# Minibinder design against a Hyphomicrobiales tetratricopeptide repeat protein

The target was a tetratricopeptide repeat protein from Hyphomicrobiales, or possibly one domain of it. Its site was a mostly helical surface with hydrophobic side chains set among polar and charged ones.

Target sequence: MRRSGFFGGALVLLISASAAQGVGPDWTYLDEDPDYRQARRWIEEKNYQPAIDKLMAILVRQPDSPVLLNWIAFSQRKLKNYPVSKQFYDAALLRDPTYLPALEYQGEWFIETGDMASAKANLEKLAKLCGRCHEWQDLDQAIRKAEAK

Starting binder, 76 residues: MTEREKTLAFVKELARTLKILNARLKRLKAQLAFLLKAGASKAAIEDTQKKIEITKVILKQLSKMYNKQKAKYKAS

Computed backbone of the complex, before any changes:
């Protein structure tokens, strides 16, 4: 065989994508972080303030993570701290405009703050990115529920 | 570790991160000024503007947390 069956290009690109930016792969390791898992358990238990405190501590170590920014925004919204929640959703989506969970949850933020037009704009973005994925279905349901009132 | 010691460790971690982010913000602003003067593409300018805006949001909230934790440490 004159060379490996792997011409090297795809492997090199994968390695480069995982290491260079501190941006792309950081959130793929969060599921292994015990602090992140604890914060997610507190969110599940609706214990939002301790979750925010823990997520902020993790953010100190990983300041660019759209995953962390999104869960901070979500938890602040659940506490009805809408201005702070907006800042973190905006930051998450500026960091990764295609981060589907933030598009859904910011859409719910728009519903709760009376901006149905922006919620529907987020739904259109989700449809374009993922079709009728889970995030699209959840936001569509939230919009329909709000309009039926 | 005592609660006071945990608070001080976190204050120190926050201070280090804020210093790094302030330096990053300074470099990004210099990069934006260069790109504008050089007539760079709209995409390059917008990308740098997005990074600046993200950094500012994180700095604002971490600065608030830093001040809260410093006050907690001083009161302990």
């Amino acid at each position: 065989m004159r060379r490996s069956g792997f011409f090297g290009g795809a492997l090199v690109l994968l390695i480069s994508a995982s290491a260079a930016q501190g941006v792309g792969p950081d959130w793929t390791y969060l599921d292994e972080d015990p602090d992140y898992r604890q914060a997610r358990r507190w969110i599940e238990e609706k214990n939002y303030q301790p979750a925010i405190d823990k997520l902020m501590a993790i953010l100190v170590r990983q300041p660019d993570s759209p995953v962390l920014l999104n869960w901070i925004a979500f938890s602040q919204r659940k506490l009805k701290n809408y201005p702070v929640s907006k800042q973190f959703y905006d930051a998450a989506l500026l960091r990764d405009p295609t981060y589907l969970p933030a598009l859904e949850y910011q859409g719910e933020w728009f519903i709760e703050t009376g901006d149905m037009a922006s919620a529907k704009a987020n739904l259109e973005k989700l449809a374009k990115l993922c079709g009728r994925c889970h995030e699209w279905q959840d936001l569509d349901q939230a919009i329909r529920k709000a309009e039926a009132k | 570790m005592t609660e006071r010691e945990k608070t001080l460790a976190f204050v120190k971690e926050l201070a280090r991160t804020l210093k790094i982010l302030n330096a990053r913000l300074k470099r990004l602003k210099a990069q934006l000024a260069f790109l504008l003067k050089a007539g760079a593409s709209k995409a390059a300018i917008e990308d740098t503007q997005k990074k600046i805006e993200i950094t500012k949001v994180i700095l604002k909230q971490l600065s608030k947390m830093y001040n809260k934790q410093k006050a907690k440490y001083k009161a302990s």

At the start, binder helix 1 met target Ala57, Val60 and the loop residue Asp64. Helix 2 ran from target Leu94 and Arg95, past Pro63, Gln87 and Phe88, to Met56 and Asp53.

A script chose the binder mutations and applied each set to the current lead, the best design so far. All structures and binding effects here were computed predictions, not measurements.

## Helix 2 and its neighbours on helix 1

When trial 1 introduced Phe10Tyr, Leu14Ile, Val57Tyr and Ile58Phe into the starting design, predicted binding declined. Binder Phe10, Val57 and Ile58 had rested on target Ala57, Gln87 and Pro63, respectively. The variant could not be placed reliably, so crowding by the two adjacent rings was only a possible cause.

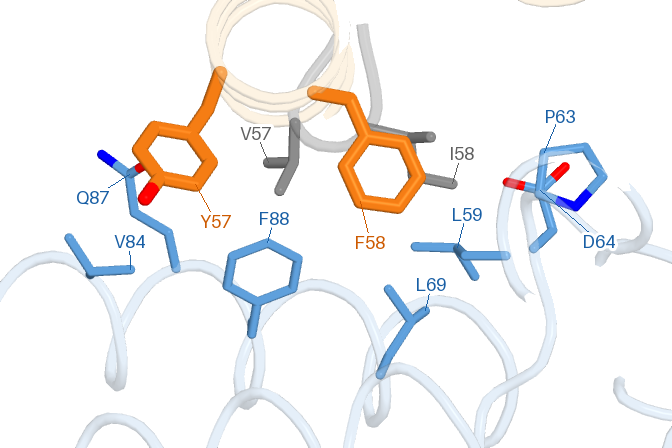
Ile58Phe and Val57Tyr near target Pro63, Gln87 and Phe88, with old side chains gray, new ones orange and target residues blue. Only one of the repeated predictions is pictured each time, with dashes for its possible hydrogen bonds; some don't hold up in repeat predictions, and the text doesn't count them.

With Ile54Trp, Ile58Trp, Gln61Val and Leu62Phe in trial 2, computed binding went down. The isoleucines had lain against target Arg95 and Pro63, and binder Gln61 had hydrogen-bonded to target Gln87. Valine could not make that bond and the tryptophans may have been too large, but no dependable complex emerged to show it.

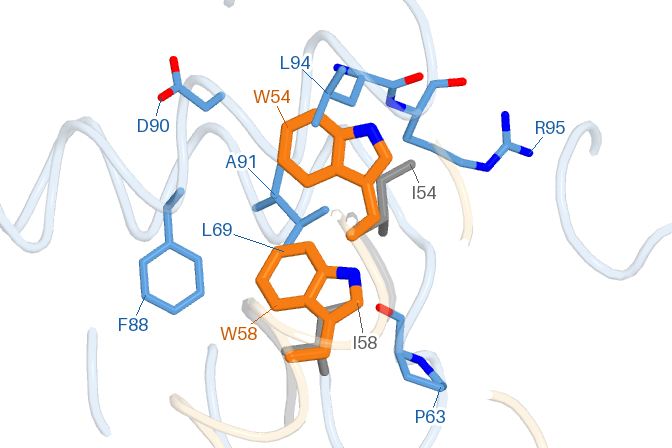
Ile58Trp and Ile54Trp overlaid on the earlier pose, near target Pro63, Leu69 and Arg95.

Trial 3, comprising Arg24Ala, Glu53Tyr, Val57Met and Gln61Leu, was a predicted regression from the current lead. It removed the groups behind two polar links: the salt bridge from binder Arg24 to target Asp64, and the hydrogen bond to target Gln87. Those losses were plausible causes, although the variant's position was uncertain.

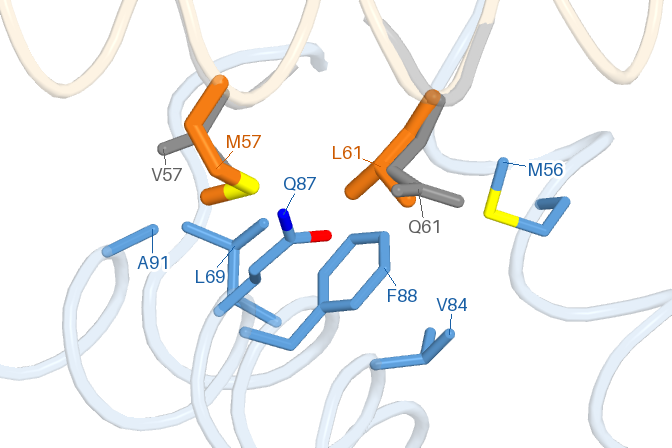
Gln61Leu and Val57Met overlaid on the earlier pose, near target Met56, Gln87 and Phe88.

With Leu14Tyr, Thr48Ala and Glu53Ala applied in trial 4, modelled binding was greatly enhanced, and this design became the current lead. The mutated residues touched little: Tyr14 grazed target Asp53, Ala48 had no lasting partner, and Ala53 only brushed target Leu94, where the glutamate had packed.

Elsewhere, binder Leu21 gained contact with target Val60, and binder Ile54 with target Leu69 and Ala91. Small, helix-favoring alanines may have let the hydrophobic face settle closer, but no single mutation could be credited.

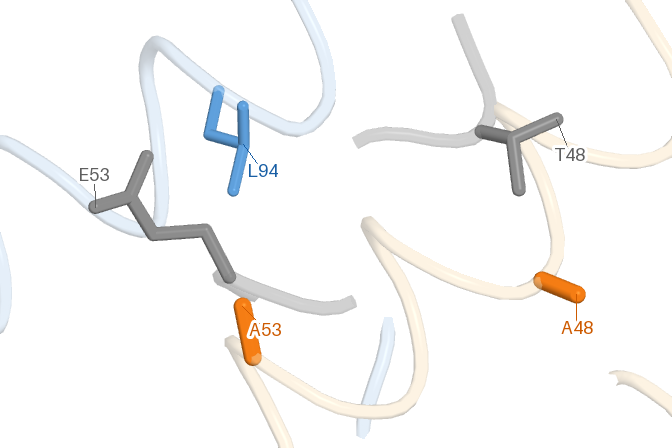
Glu53Ala and Thr48Ala, shown with target Leu94.

## The target loop at Pro63 and Asp64

In trial 5, Tyr14Gln, Arg24Ile, Gln61Met and Leu62Glu seemed highly unfavorable to predicted binding. Binder Arg24 had lain on target Pro63 while pairing with Asp64, and binder Leu62 had covered target Met56. No clear binding mode resulted, perhaps because a charge pair was removed and a carboxylate was put at a nonpolar contact.

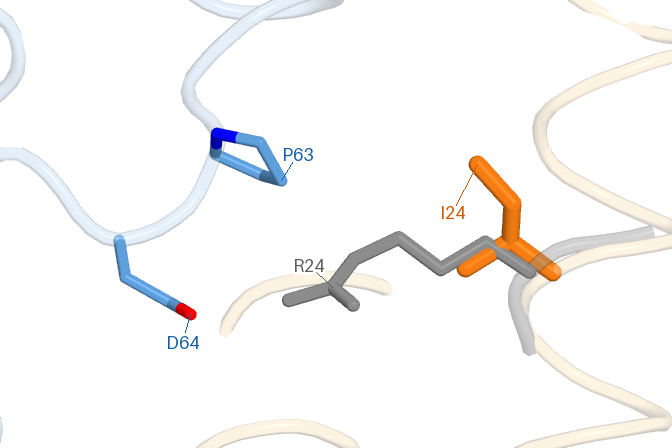
Arg24Ile overlaid on the earlier pose, beside target Pro63 and Asp64.

Introducing Arg24Trp and Ala53Ile in trial 6 sharply lowered expected binding. The tryptophan stayed on target Pro63 and the isoleucine reached target Leu94, but the salt bridge disappeared and binder Leu21 left target Val60. Added hydrophobic bulk apparently did not compensate.

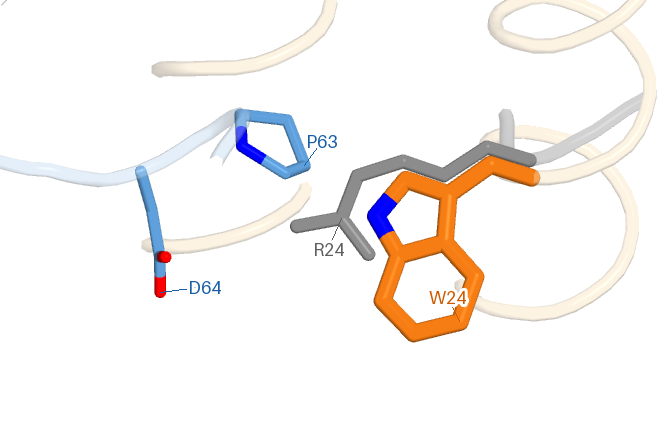
Arg24Trp beside target Pro63 and Asp64.

When Tyr14Phe, Arg24Lys and Leu62Phe entered the current lead in trial 7, predicted binding declined steeply. The original residues had met target Asp53, the loop and Met56, respectively. Lysine kept the charge but lacked arginine's reach and flat guanidinium group, while phenylalanine was bulkier than leucine. Without a trustworthy structure, these effects could not be assessed.

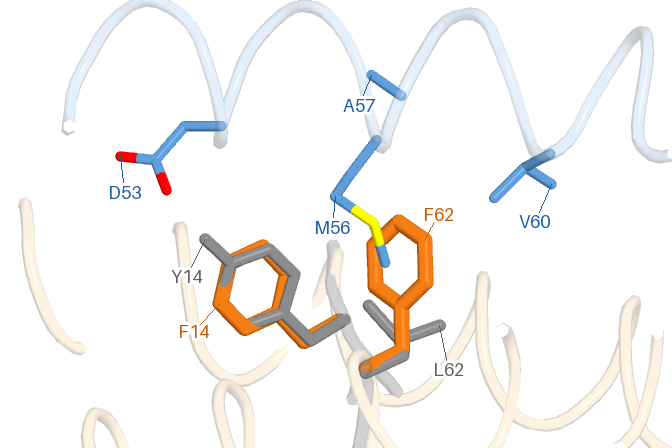
Leu62Phe and Tyr14Phe overlaid on the earlier pose, near target Asp53, Met56 and Val60.

## Both ends of the helix 2 contact face

With Ala53Leu and Met65Tyr in trial 8, computed binding went far down. Binder Tyr65 kept methionine's contacts with target Asp53 and Met56, added Ala57 and Val60, and hydrogen-bonded to the Asp53 backbone. Binder Leu53 found no stable partner.

The binder also shifted. Its Glu13 reached target Arg61, and its Tyr14 and Thr17 made new contacts with target Val60, but its Leu21, Arg24 and Lys50 came off target Val60, Pro63 and Leu94, respectively. The larger side chains may have bought local contacts at the expense of the overall fit.

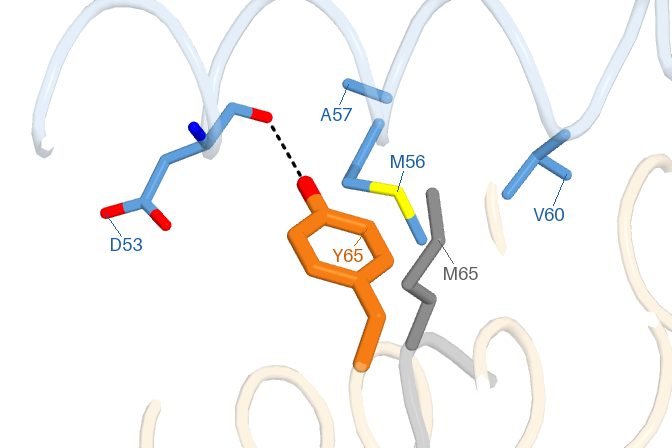
Met65Tyr near target Asp53, Met56, Ala57 and Val60, with the old binder overlaid on the new pose.

Trial 9, comprising Lys51His, Lys60Ser and Gln61Met, was a large predicted regression. Binder Lys51 had lain against target Asp64, binder Lys60 had skimmed target Gln87, and binder Gln61 had contacted target Met56 and Phe88. Losing a positive charge near the aspartate, or weakening the helix with serine, might have mattered, but the variant's placement was unresolved.

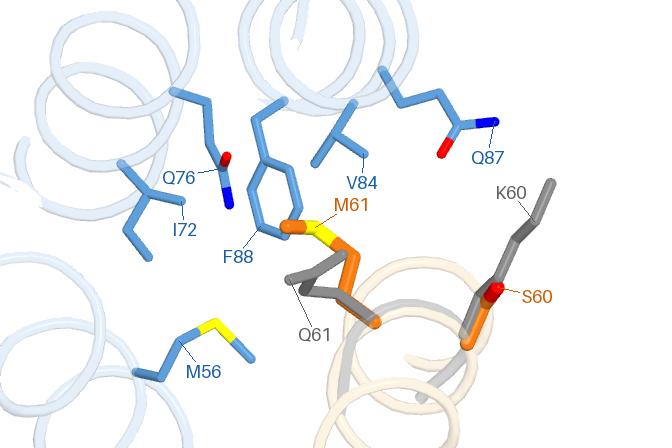
Gln61Met and Lys60Ser overlaid on the earlier pose, near target Met56, Gln87 and Phe88.

With Tyr14Arg, Leu21Gln and Lys51His applied in trial 10, modelled binding was greatly reduced. The arginine formed a salt bridge with target Asp53, the histidine hydrogen-bonded to target Asp64, and binder Ile20 settled on target Val60. However, binder Gln21 only grazed target Leu59 and Val60, and binder Ile54 lost target Leu69. The new polar links seemed a poor trade for that hydrophobic packing.

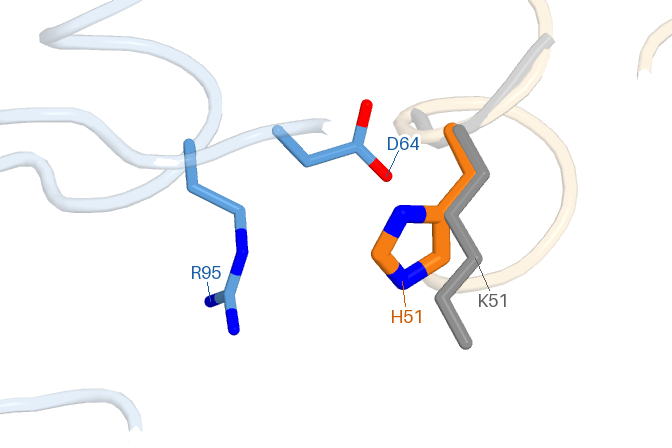
Lys51His beside target Asp64 and Arg95.

In trial 11, Gln61Leu and Leu62Phe appeared strongly unfavorable to predicted binding. Binder Leu61 lay on target Val84, Gln87 and Phe88, while binder Phe62 extended from target Met56 to Val60. All three contacts that binder Leu21 and Ile54 had gained in trial 4 vanished, suggesting that the new side chains disturbed the seating of both helices.

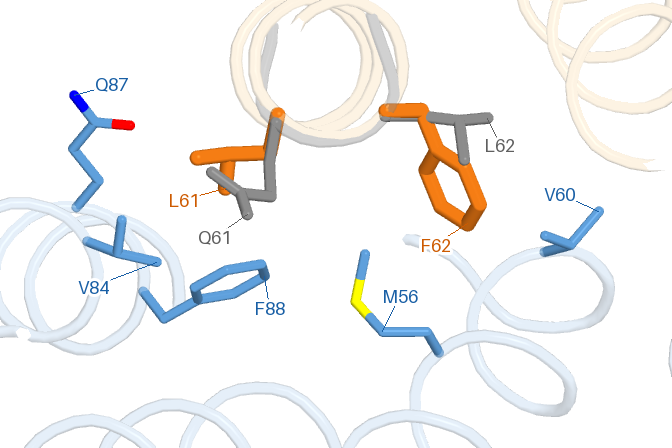
Gln61Leu and Leu62Phe near target Met56, Val60 and Phe88, with the old binder overlaid on the new pose.

## Helix 1 along target Asp53 and Val60

Introducing Thr17Trp and Leu21Trp in trial 12 lowered expected binding. Both positions kept target Val60, with Trp17 spreading to target Met56 and Ala57, and Trp21 to target Leu59 and Pro63. Binder Ile20 also gained target Val60, but binder Gln61 lost target Met56. The rings covered more surface, yet may have competed with helix 2 for room.

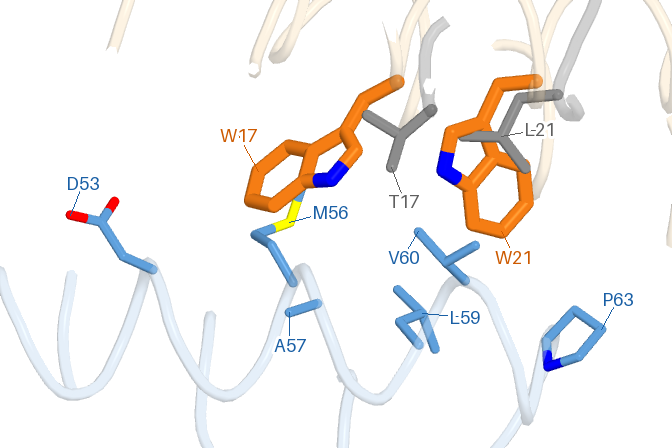
Thr17Trp and Leu21Trp near target Met56, Ala57, Val60 and Pro63.

When Ile20Thr and Leu21Met were introduced in trial 13, predicted binding improved, and both were carried forward in the current lead. Binder Thr20 packed against target Val60, which isoleucine had hardly reached, and Met21 preserved leucine's contact with the same valine. A smaller residue next to a flexible, unbranched one may have fitted around it more closely, although neither mutation was tested alone.

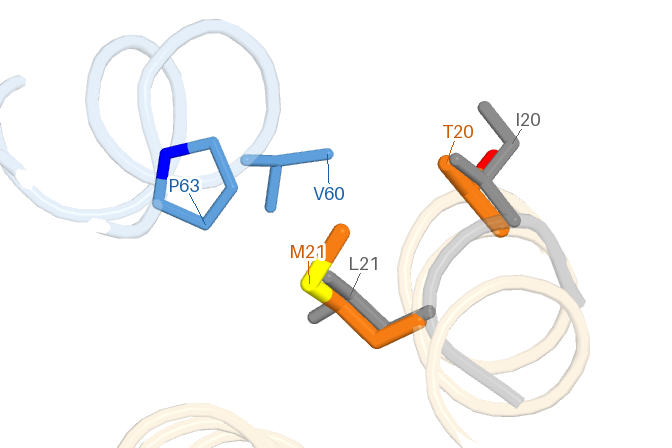
Leu21Met and Ile20Thr beside target Val60 and Pro63.

With Tyr14Arg, Arg24Ala and Met65Val in trial 14, computed binding fell sharply. Binder Tyr14 had by then been hydrogen-bonding to target Asp53, and arginine replaced that bond with a salt bridge. Meanwhile, Ala24 lost the target loop, and Val65 lost target Asp53 and Met56. One new charge pair apparently could not offset shortening two long interface side chains.

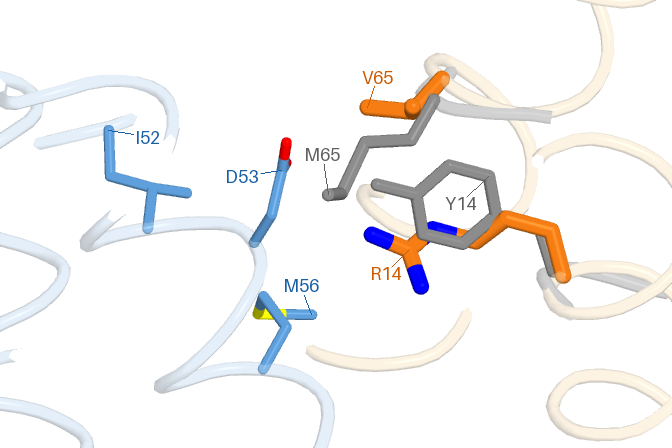
Met65Val and Tyr14Arg near target Ile52, Asp53 and Met56.

Trial 15, comprising Thr20Ser, Met21Gln, Arg24Asn and Leu62Glu, was a major setback in predicted binding. It made the binder surface facing target Val60 and Met56 more polar and removed the salt-bridge partner of target Asp64. No credible complex formed, consistent with a need for nonpolar cover or for that charge pair.

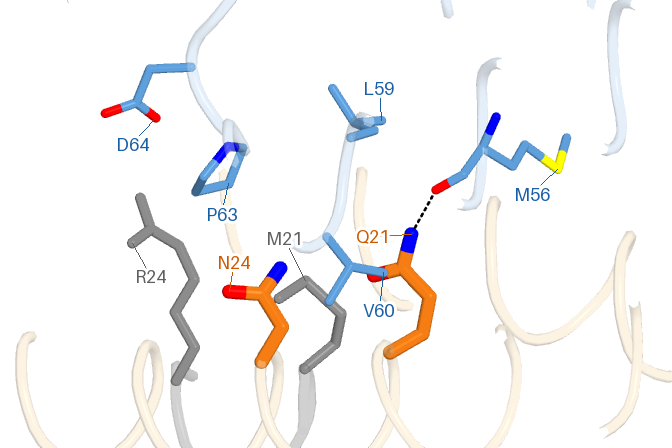
Met21Gln and Arg24Asn overlaid on the earlier pose, near target Val60, Pro63 and Asp64.

With Tyr14Leu, Thr17Leu, Lys37Arg and Lys74Leu applied in trial 16, modelled binding was enhanced, and the variant became the current lead. Binder Leu17 covered target Ala57 as well as Val60, and binder Met21 gained target Pro63. Position 14 returned to leucine and gave up its hydrogen bond, while positions 37 and 74 remained without lasting target contacts. Broader hydrophobic packing along helix 1 was a likely explanation, though the four mutations were not separated.

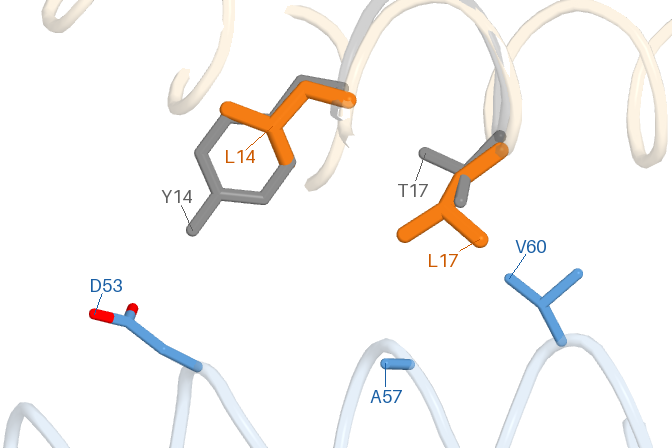
Thr17Leu and Tyr14Leu near target Asp53, Ala57 and Val60.

## The hydrophobic centre and its charged rim

In trial 17, Ile54Ala, Leu62Ile and Met65Leu seemed very unfavorable to predicted binding. Binder Ile54 had spanned target Leu69, Ala91 and Arg95, and the other two residues had shared target Met56. Alanine probably left a gap, and altered branching may have spoiled the fit on the methionine, but the modelled arrangement was too uncertain to tell.

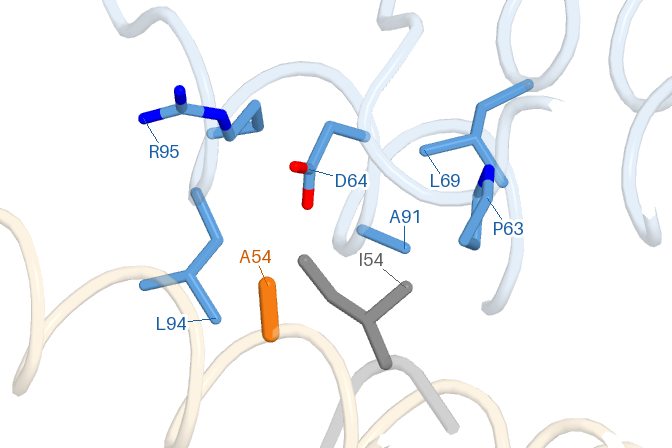
Ile54Ala overlaid on the earlier pose, near target Leu69, Ala91 and Arg95.

Introducing Phe10Asp, Arg24Lys, Lys50Arg and Lys51Glu in trial 18 greatly lowered expected binding. Position 10 lost target Asp53, while Arg50 stayed on target Leu94. Binder Glu51 paired with target Arg95 but sat near the like charge of Asp64. Binder Lys24 kept the salt bridge, yet it, Met21 and Ile58 all lacked contact with target Pro63. Repulsion and the uncovered proline were both plausible costs.

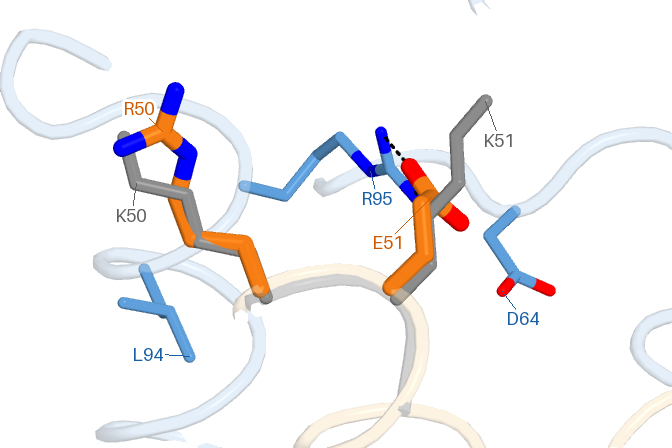
Lys51Glu and Lys50Arg near target Asp64, Leu94 and Arg95, with the old binder overlaid on the new pose.

When Arg24Trp, Val57Met and Gln61Tyr were introduced in trial 19, predicted binding declined greatly. Binder Met57 retained target Gln87 and Phe88, and Tyr61 added packing on target Val84 and a hydrogen bond to target Gln76. However, Trp24 made no salt bridge, the binder shifted, and its Met65 left target Asp53 and Met56. Those losses presumably outweighed the gains.

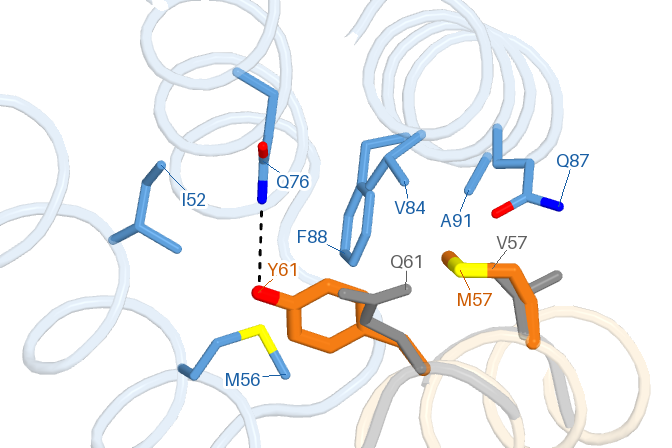
Gln61Tyr and Val57Met near target Gln76, Val84 and Phe88, with the old binder overlaid on the new pose.

## The whole interface

The best design came from trial 16. It had a confidently modelled interface and was predicted to bind far better than the start, from which it differed by Thr17Leu, Ile20Thr, Leu21Met, Lys37Arg, Thr48Ala, Glu53Ala and Lys74Leu.

Final binder: MTEREKTLAFVKELARLLKTMNARLKRLKAQLAFLLRAGASKAAIEDAQKKIAITKVILKQLSKMYNKQKAKYLAS

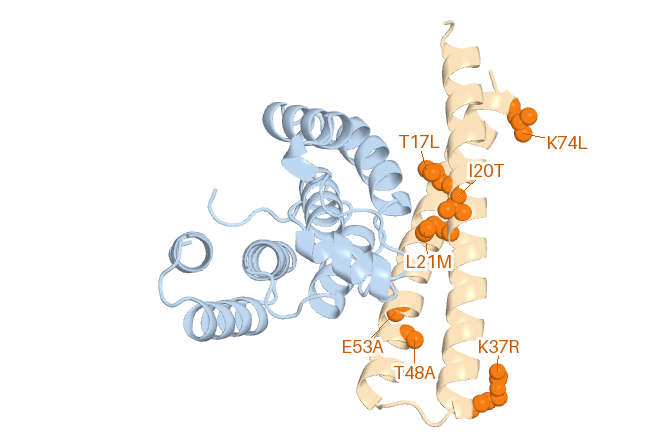
The final complex, with the target pale blue, the binder pale orange and side chains that differ from the start as orange spheres.

Because every trial combined mutations, preferences at single positions remained inferences. On helix 1, the predictions favored moderately sized, largely nonpolar side chains around target Val60: leucine at 17, threonine at 20 and methionine at 21. They also favored arginine at 24, the only residue seen there to both cover target Pro63 and pair with Asp64. A polar link from position 14 to target Asp53 appeared dispensable.

On helix 2, they favored Ile54 against target Leu69, Ala91 and Arg95, Val57 and Gln61 on target Phe88, Ile58 on target Leu59 and Pro63, and Leu62 and Met65 on target Met56. Lysine at binder position 51 and a small alanine at 53 completed that face.

The predictions argued against replacing binder Arg24, shrinking Ile54, putting glutamine at 21, or placing acidic residues at 10, 51 or 62. They also disfavored new aromatic bulk in the contact face, where a ring's extra contacts repeatedly came with lost packing elsewhere.